# Side-chain replacements in a nanobody designed against an HMG box protein

The target was an HMG box domain-containing protein from Oxyuridae, possibly a single domain of it.

Target sequence: MAPKAEGRKKKDPNAPKQPLSAYFLWLSENRERIKTEHPDAKITEISKIAGAEWGQITDKTRWEEMAKKEKERYQREMTAYEQSKQQ

Starting nanobody, numbered sequentially along the chain: EVQLVESGGGLVQPGGSLRLSCAASDYRFSRYIMGWYRQAPGKGREFVAAIDVIGGTDYADSVKGRFTISRDNSKNTVYLQMNSLRAEDTAVYYCAAAGPFTGEWSYWGQGTQVTVSS

In silico complex, binder last:
């Protein structure tokens, strides 16, 4: 069991953002609509509703392709970020 | 499966501030909704704040404007910044994690005590 990092690590605003999965890319496009449709729902209820909607989608190719591009973007940005830290 | 360990509690004067941390032992931390609940003596556990995977937040009305939830997925850690503390904020604060599809709070920490007292 290894302890997690100490408090010396700070969020680097120049570090690339983590890539989102297909579901979370779809969620980022749809969360506001779902909140508008369910104005009293708590964050976990929004998550249940969103999960149910995602489960009903038969063709997820669009978001799976977006997730692949996100992973490629992240890999490119991490390479550039690591090089910039040399100085 | 997910182990959650809270820290940062303590004794503070009214109007003071504390920052709670919750470290998760699971590399899948980035997939969970993270939240904070609290339980005062003789009362039920009540919702305080939550943050989803894409950064959306939700707060109990009693803490809006005073508490801020945030997460750092690179450290598998969720934070609760508590400002302008009041006596009624005295409670054991629990970190919790919910699955992104079920919305069920399935994992809980053991809690950290926050006491607001002059």
């Amino acid at each position: 069991m290894a302890p997690k990092a100490e408090g010396r690590k700070k969020k680097d605003p120049n570090a690339p953002k983590q890539p989102l999965s297909a579901y979370f890319l779809w969620l980022s496009e749809n969360r506001e609509r779902i909140k508008t449709e369910h104005p009293d729902a708590k964050i976990t209820e929004i998550s249940k509703i969103a999960g149910a909607e995602w489960g009903q989608i038969t063709d997820k190719t669009r978001w799976e392709e977006m997730a692949k591009k996100e992973k490629e973007r992240y890999q490119r940005e991490m390479t550039a970020y690591e090089q910039s830290k040399q100085q | 499966e997910v182990q959650l360990v809270e820290s940062g509690g303590g004794l503070v004067q009214p109007g003071g501030s504390l920052r709670l941390s919750c470290a998760a032992s699971d590399y899948r931390f980035s997939r969970y909704i993270m939240g904070w609940y609290r339980q005062a003596p003789g009362k039920g556990r009540e919702f305080v704040a939550a943050i989803d995977v894409i950064g959306g937040t939700d707060y109990a009305d009693s803490v809006k404007g005073r508490f801020t939830i945030s997460r750092d997925n690179s450290k598998n850690t969720v934070y609760l910044q508590m400002n302008s503390l009041r006596a009624e904020d005295t409670a054991v604060y629990y970190c919790a994690a919910a699955g992104p599809f079920t919305g069920e709070w399935s994992y809980w920490g053991q809690g950290t005590q926050v006491t607001v007292s002059s």

All structures and binding effects described here were inferred by computation, and none was observed experimentally.

(1) The Arg31Glu + Phe101Gln variant was predicted to engage the target more strongly than the starting design. In CDR1, binder Glu31 packed against target Phe24, which the arginine had only grazed, while Gln101 in CDR3 kept the phenylalanine's contact with target Tyr23. The pose shifted: binder Ile33 gained target Ile43, Asp58 gained target Lys42, and the Pro100 backbone hydrogen-bonded to target Tyr23, but binder Ile54 lost target Phe24, Leu27 and Ser28. Neither replacement could be credited alone, and both were carried forward in the new incumbent.

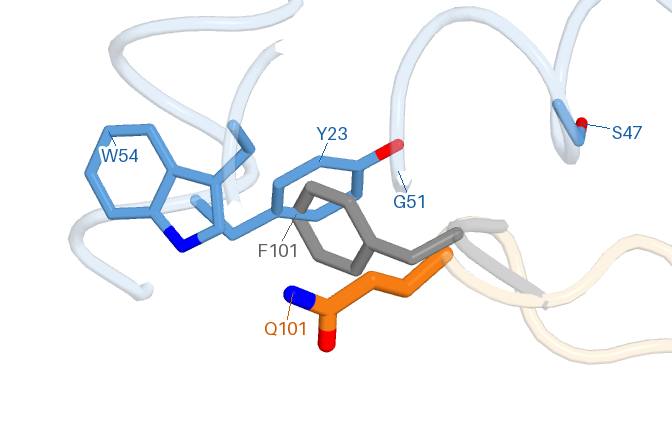
Phe101Gln near target Tyr23 and Trp54, with the old binder laid onto the new pose, the old side chain gray, the new one orange and target residues blue. Throughout, dashed lines are the polar contacts of just the one model drawn; the text follows the consensus of the predictions, so the two can differ.

(2) The Val53Thr + Gly103Tyr variant probably bound worse, according to the prediction, and had no reliable pose. Binder Val53 in CDR2 had rested on target Phe24, and Gly103 in CDR3 had just reached target Thr44, Ser47 and Lys48. A hydroxyl against the phenyl ring, or a bulky tyrosine against that helix, might have been responsible.

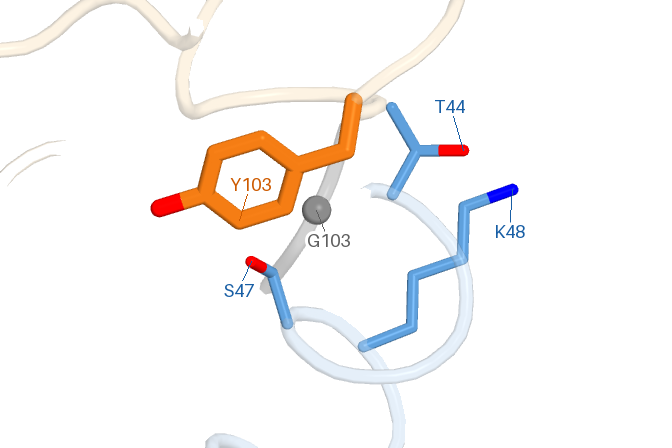
Gly103Tyr with target Thr44, Ser47 and Lys48.

(3) Following Gly99Phe + Thr102Ile, the binder was expected to bind far less tightly, and it could not be placed with confidence. Both original CDR3 residues had lightly touched target Ser47, and Thr102 also target Lys48. Such marginal contacts did not explain the loss, although replacing a glycine may have distorted the loop.

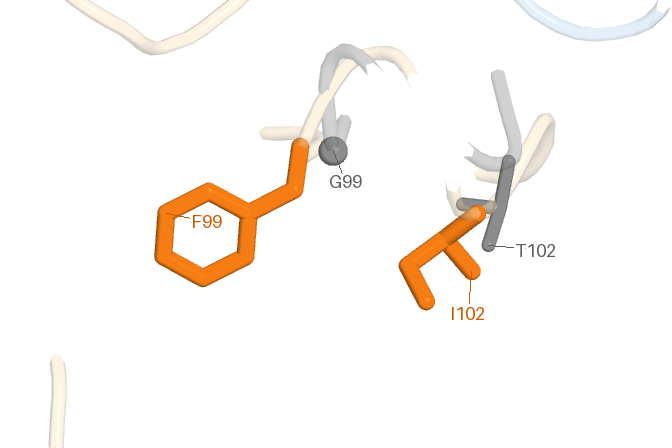
Gly99Phe + Thr102Ile laid onto the earlier pose, with no target residue close enough to be drawn.

(4) Predicted binding after Asp58Tyr + Gln101Met was greatly reduced, with no dependable pose. Binder Asp58 in CDR2 had packed against target Lys42 and Ile43 and hydrogen-bonded to the Ile43 backbone, an arrangement that a long aromatic side chain was unlikely to reproduce. The concurrent change opposite target Tyr23 left the cause unresolved.

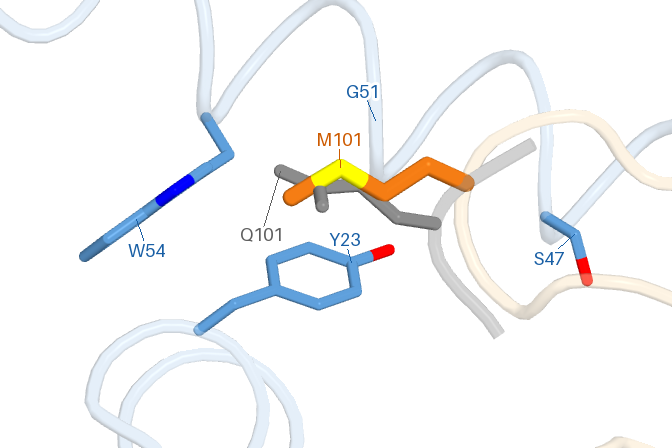
Gln101Met with target Tyr23, Ser47, Gly51 and Trp54.

(5) The Ala50Ser + Asp58Thr variant's modelled engagement faded sharply, and its placement was uncertain. Both original CDR2 residues had contacted target Ile43. Serine brought a polar group to that hydrophobic side chain, and threonine removed the carboxylate that had bonded to its backbone; either could have been costly.

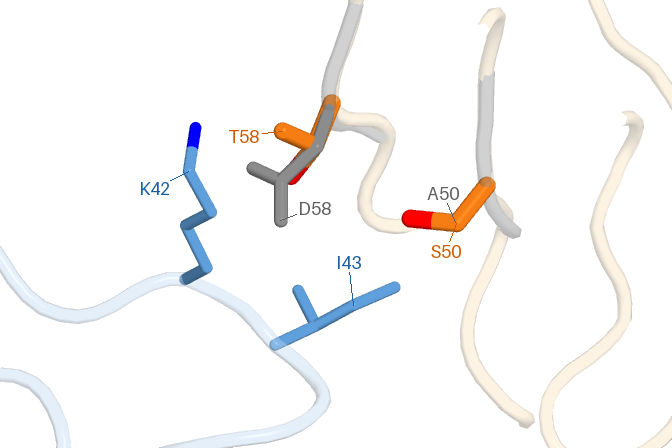
Ala50Ser + Asp58Thr laid onto the earlier pose, beside target Lys42 and Ile43.

(6) The Asp52Gln + Asp58Met variant was predicted to bind much worse and also lacked a credible pose. Binder Asp52 had formed a salt bridge with target Arg31 and packed on target Ile43. The pair removed two negative charges from CDR2, which plausibly matched it poorly to a surface bearing target Arg31 and Lys42.

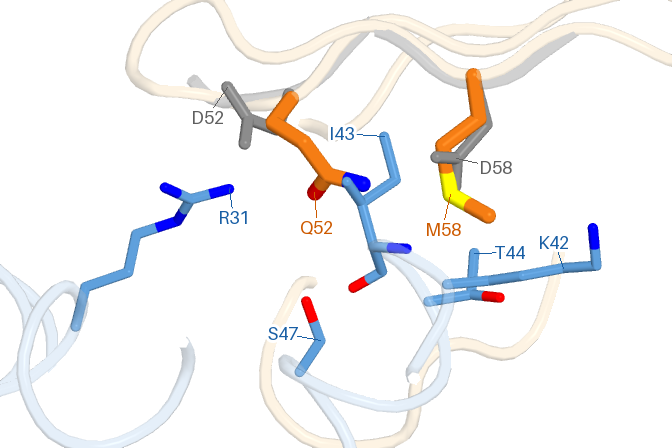
Asp52Gln + Asp58Met laid onto the earlier pose, near target Arg31, Lys42 and Ile43.

(7) With Ile33Thr, the binder was expected to bind less tightly than the incumbent. Ile33 in CDR1 had packed against target Ile43 and Thr44, whereas threonine only brushed target Ser47. The smaller, more polar side chain apparently could not cover this part of the helix.

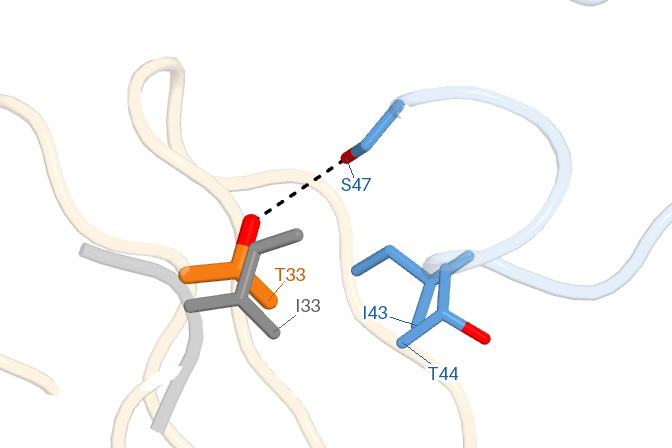
Ile33Thr with target Ile43, Thr44 and Ser47.

(8) Computed binding after Ile54Phe was greatly improved. In the incumbent, this CDR2 isoleucine had packed only on target Arg31, but phenylalanine spanned target Phe24, Leu27, Ser28 and Arg31. Its broad ring seemed to suit a helical face offering aromatic and aliphatic surfaces together. Binder Glu31 also gained hydrogen bonds to the side chain and backbone of target Ser21, and the Pro100 backbone gained one to target Ser47. This variant became the incumbent.

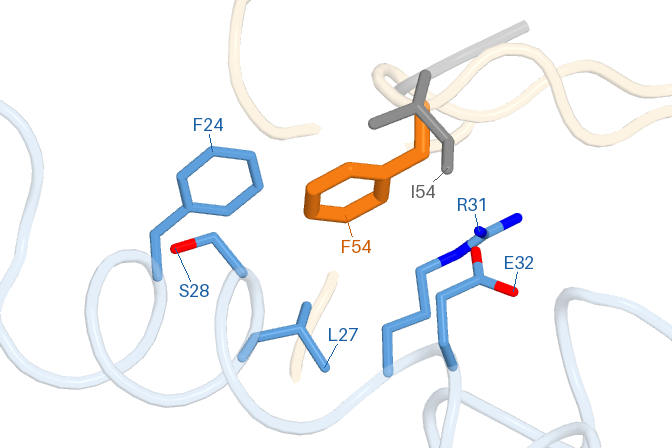
Ile54Phe with target Phe24, Leu27, Ser28 and Arg31.

(9) The Pro100Asn variant's predicted engagement remained about steady, and the incumbent was retained. Asparagine preserved this CDR3 position's packing and backbone hydrogen bond with target Tyr23, though not the bond to target Ser47. Binder Glu31 lost its bonds to target Ser21, and Ala50 its contact with target Ile43, suggesting that these interactions were not essential.

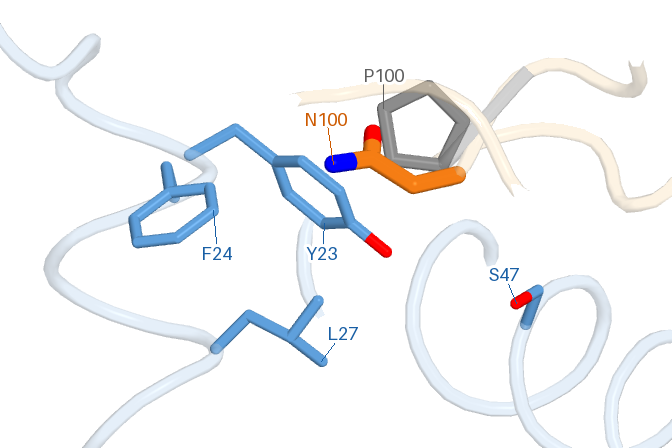
Pro100Asn with target Tyr23, Phe24, Leu27 and Ser47.

(10) The Phe54Leu + Asp58Glu variant probably bound worse, as modelled. Binder Leu54 reached only target Arg31, giving up Phe24, Leu27 and Ser28, while Glu58 maintained the aspartate's contacts. Binder Ala50 also left target Ile43, and Pro100 lost its bond to target Ser47. The missing ring was the likelier cause, although neither replacement was tested alone.

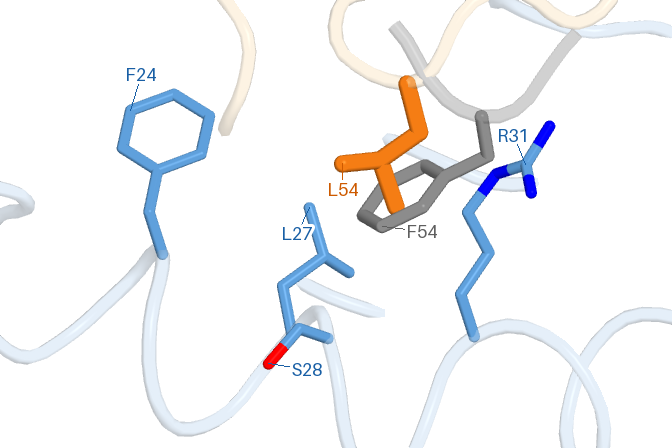
Phe54Leu with target Phe24, Leu27, Ser28 and Arg31.

(11) Following Asp26Gly + Ile33Met in CDR1, the binder was predicted to bind less tightly. Position 26 made no stable contact in either form, while methionine kept target Ile43 and Thr44 and added Ser47. The pose shifted, bringing binder Arg28 to target Pro19 and Ser21 and binder Gln101 to target Trp54, but breaking the bond from Pro100 to target Ser47. These mostly added contacts did not account for the decline.

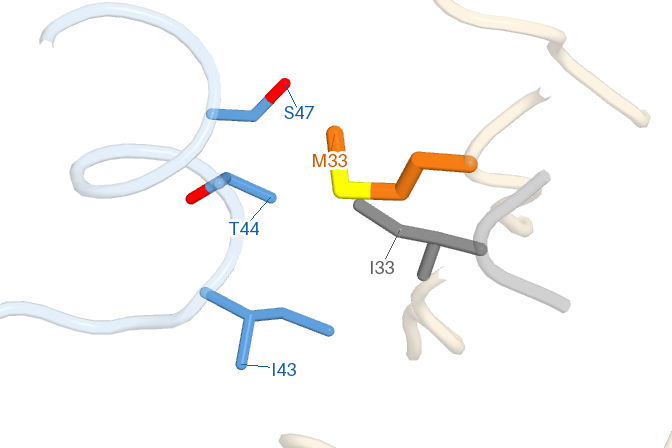
Ile33Met with target Ile43, Thr44 and Ser47.

(12) Predicted binding after Asp58Thr was greatly reduced. Threonine scarcely touched target Ile43, losing both the hydrogen bond to its backbone and the packing on target Lys42, and binder Ala50 also lost Ile43. Made alone, this replacement suggested that a carboxylate was an important anchor where the target's loop entered a helix. It may also have sufficed to explain variant 5.

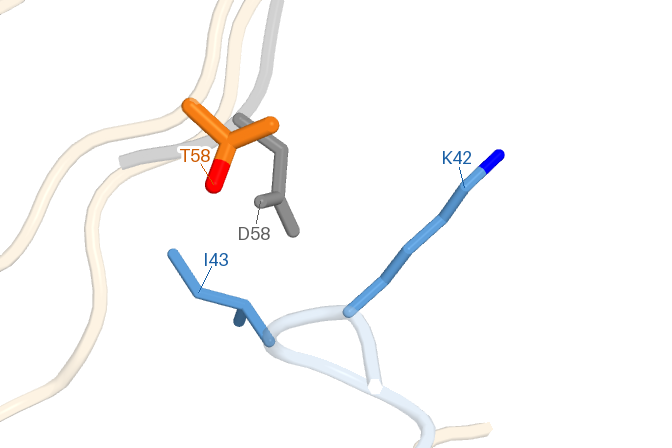
Asp58Thr with target Lys42 and Ile43.

(13) The Tyr27Asn variant's computed engagement stayed roughly level, leaving the incumbent in place. Both side chains at this CDR1 position packed against Gln18 in a target loop, so the contact did not appear to require an aromatic ring.

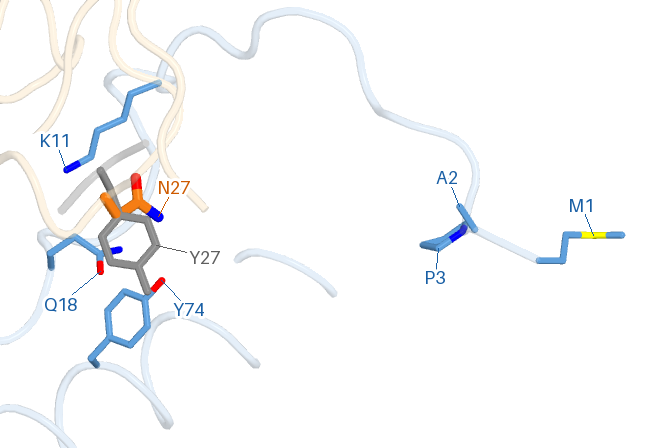
Tyr27Asn near target Lys11 and Gln18.

(14) The Val53Leu variant was predicted to bind about equally and was not adopted. Like valine, binder Leu53 packed on target Phe24. The extra carbon found no new partner, consistent with a small hydrophobic side chain being sufficient.

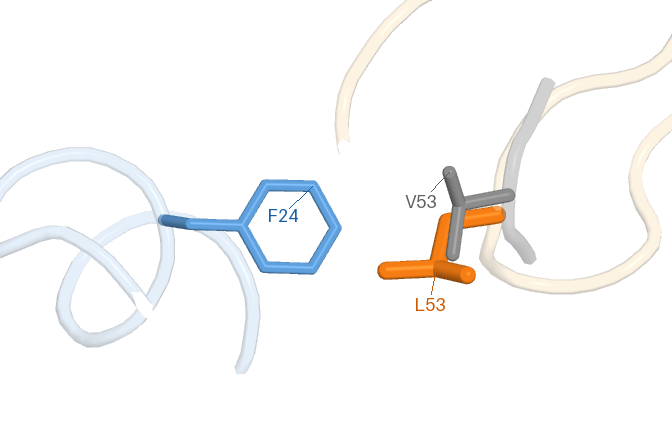
Val53Leu with target Phe24.

(15) With Ile51Phe + Asp58Tyr, the binder was expected to bind far less tightly. Position 51 in CDR2 remained only marginally in contact with target Ile43. Binder Tyr58 packed on Ile43 but lost the backbone hydrogen bond and target Lys42, and the salt bridge from binder Asp52 to target Arg31 disappeared. Aromatic packing seemed a poor substitute for these polar interactions, though Phe51 may have contributed.

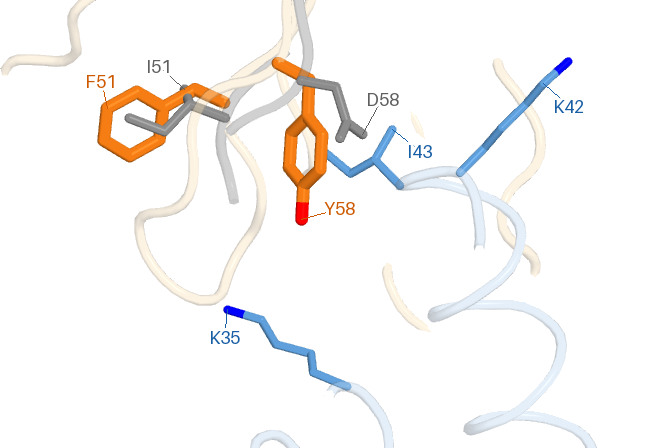
Ile51Phe + Asp58Tyr near target Lys35, Lys42 and Ile43.

(16) Modelled binding after Ile33Val + Asp58Trp was greatly reduced, and no trustworthy pose emerged. Valine shortened the side chain that had covered target Ile43 and Thr44, while tryptophan replaced the carboxylate beside target Lys42 and Ile43. The result fitted earlier losses at both positions without separating their effects.

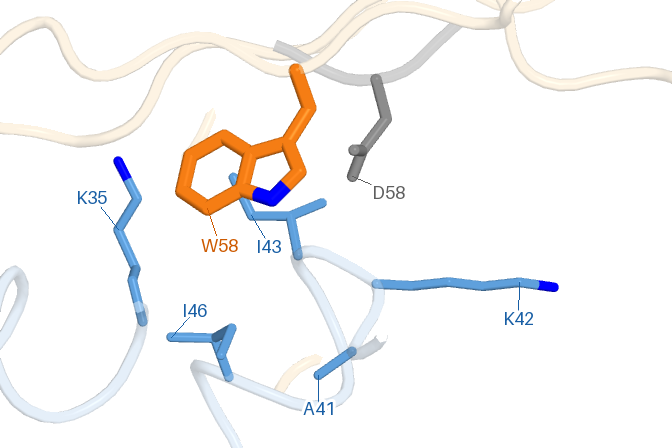
Asp58Trp near target Lys42, Ile43 and Ile46.

(17) The Tyr27His + Gln101Tyr variant's engagement likely weakened in the prediction. Binder His27 made only glancing contact with target Gln18, and Tyr101 still packed on target Tyr23. Binder Glu31 lost its hydrogen bonds to target Ser21, but variant 9 had tolerated that loss, so the cause remained unclear.

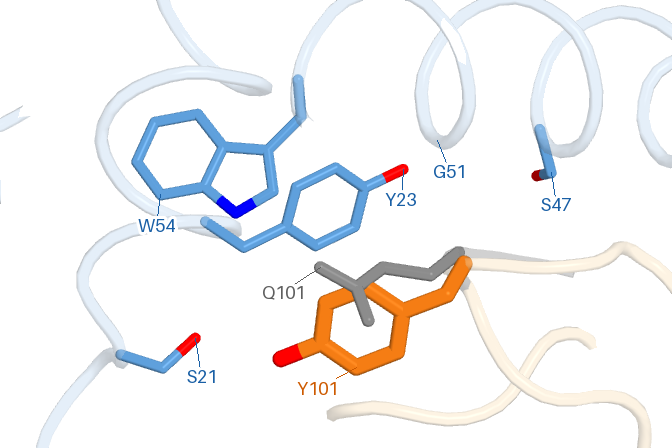
Gln101Tyr with target Ser21, Tyr23 and Trp54.

(18) The Gln101Lys variant was computed to bind about as well as the incumbent, which was kept. Binder Lys101 packed on target Tyr23 and additionally reached target Gly51. Either long polar side chain could presumably lay its methylene groups against the ring.

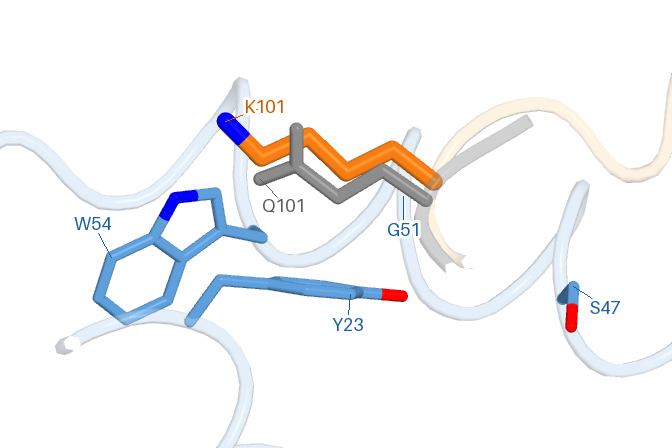
Gln101Lys with target Tyr23, Gly51 and Trp54.

(19) Following Val53Pro + Gly56Asp in CDR2, the binder was predicted to bind more tightly. Proline preserved the packing on target Phe24. Binder Gly56 had barely reached target Arg31 and Ile43, whereas aspartate formed salt bridges with target Arg31 and Lys35. Binder Arg28 gained a hydrogen bond to the target Pro19 backbone and framework Asn76 one to target Lys11, while Pro100 lost its bond to target Ser47. Charge complementarity was a plausible explanation, but proline may also have helped by stiffening the loop. Both replacements were kept.

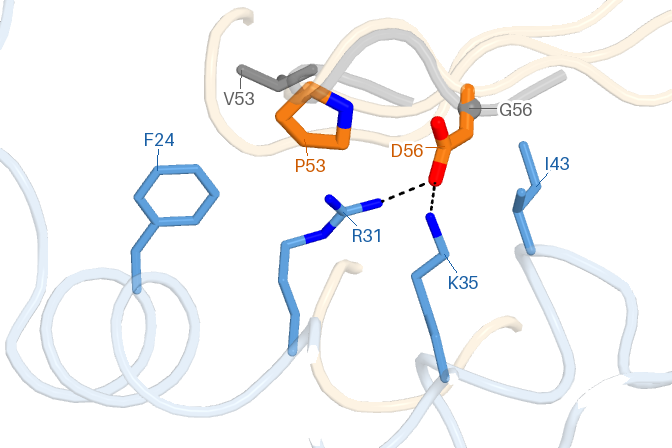
Val53Pro + Gly56Asp with target Phe24, Arg31, Lys35 and Ile43.

The best design overall was variant 19, which carried Arg31Glu + Val53Pro + Ile54Phe + Gly56Asp + Phe101Gln. Its interface was modelled with confidence, and it was predicted to bind far better than the starting design.

Final sequence: EVQLVESGGGLVQPGGSLRLSCAASDYRFSEYIMGWYRQAPGKGREFVAAIDPFGDTDYADSVKGRFTISRDNSKNTVYLQMNSLRAEDTAVYYCAAAGPQTGEWSYWGQGTQVTVSS

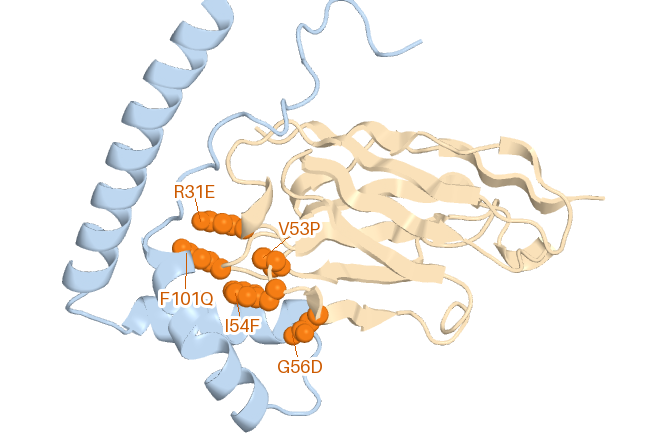
The final complex, with the target pale blue, the binder pale orange and side chains differing from the start shown as orange spheres.

For this target, the predictions favored an acidic CDR2 built around an aromatic residue. Binder Phe54 covered target Phe24, Leu27, Ser28 and Arg31, with a small nonpolar neighbor at 53. Binder Asp52 and Asp56 paired with target Arg31, Asp56 also with Lys35, and Asp58 held the backbone of target Ile43. Binder Ile33 and Ala50 supplied nonpolar packing on Ile43, while Glu31 met target Ser21 and Phe24. Binder positions 100 and 101, against target Tyr23, were more permissive, accepting proline or asparagine and glutamine or lysine respectively.

The predictions argued most consistently against removing the carboxylate at binder position 58, since every variant lacking it fared far worse. They also disfavored threonine at 33 and an aliphatic residue in place of Phe54. Bulky replacements for CDR3 glycines 99 and 103 warranted caution as well, although these were examined only in pairs with other changes.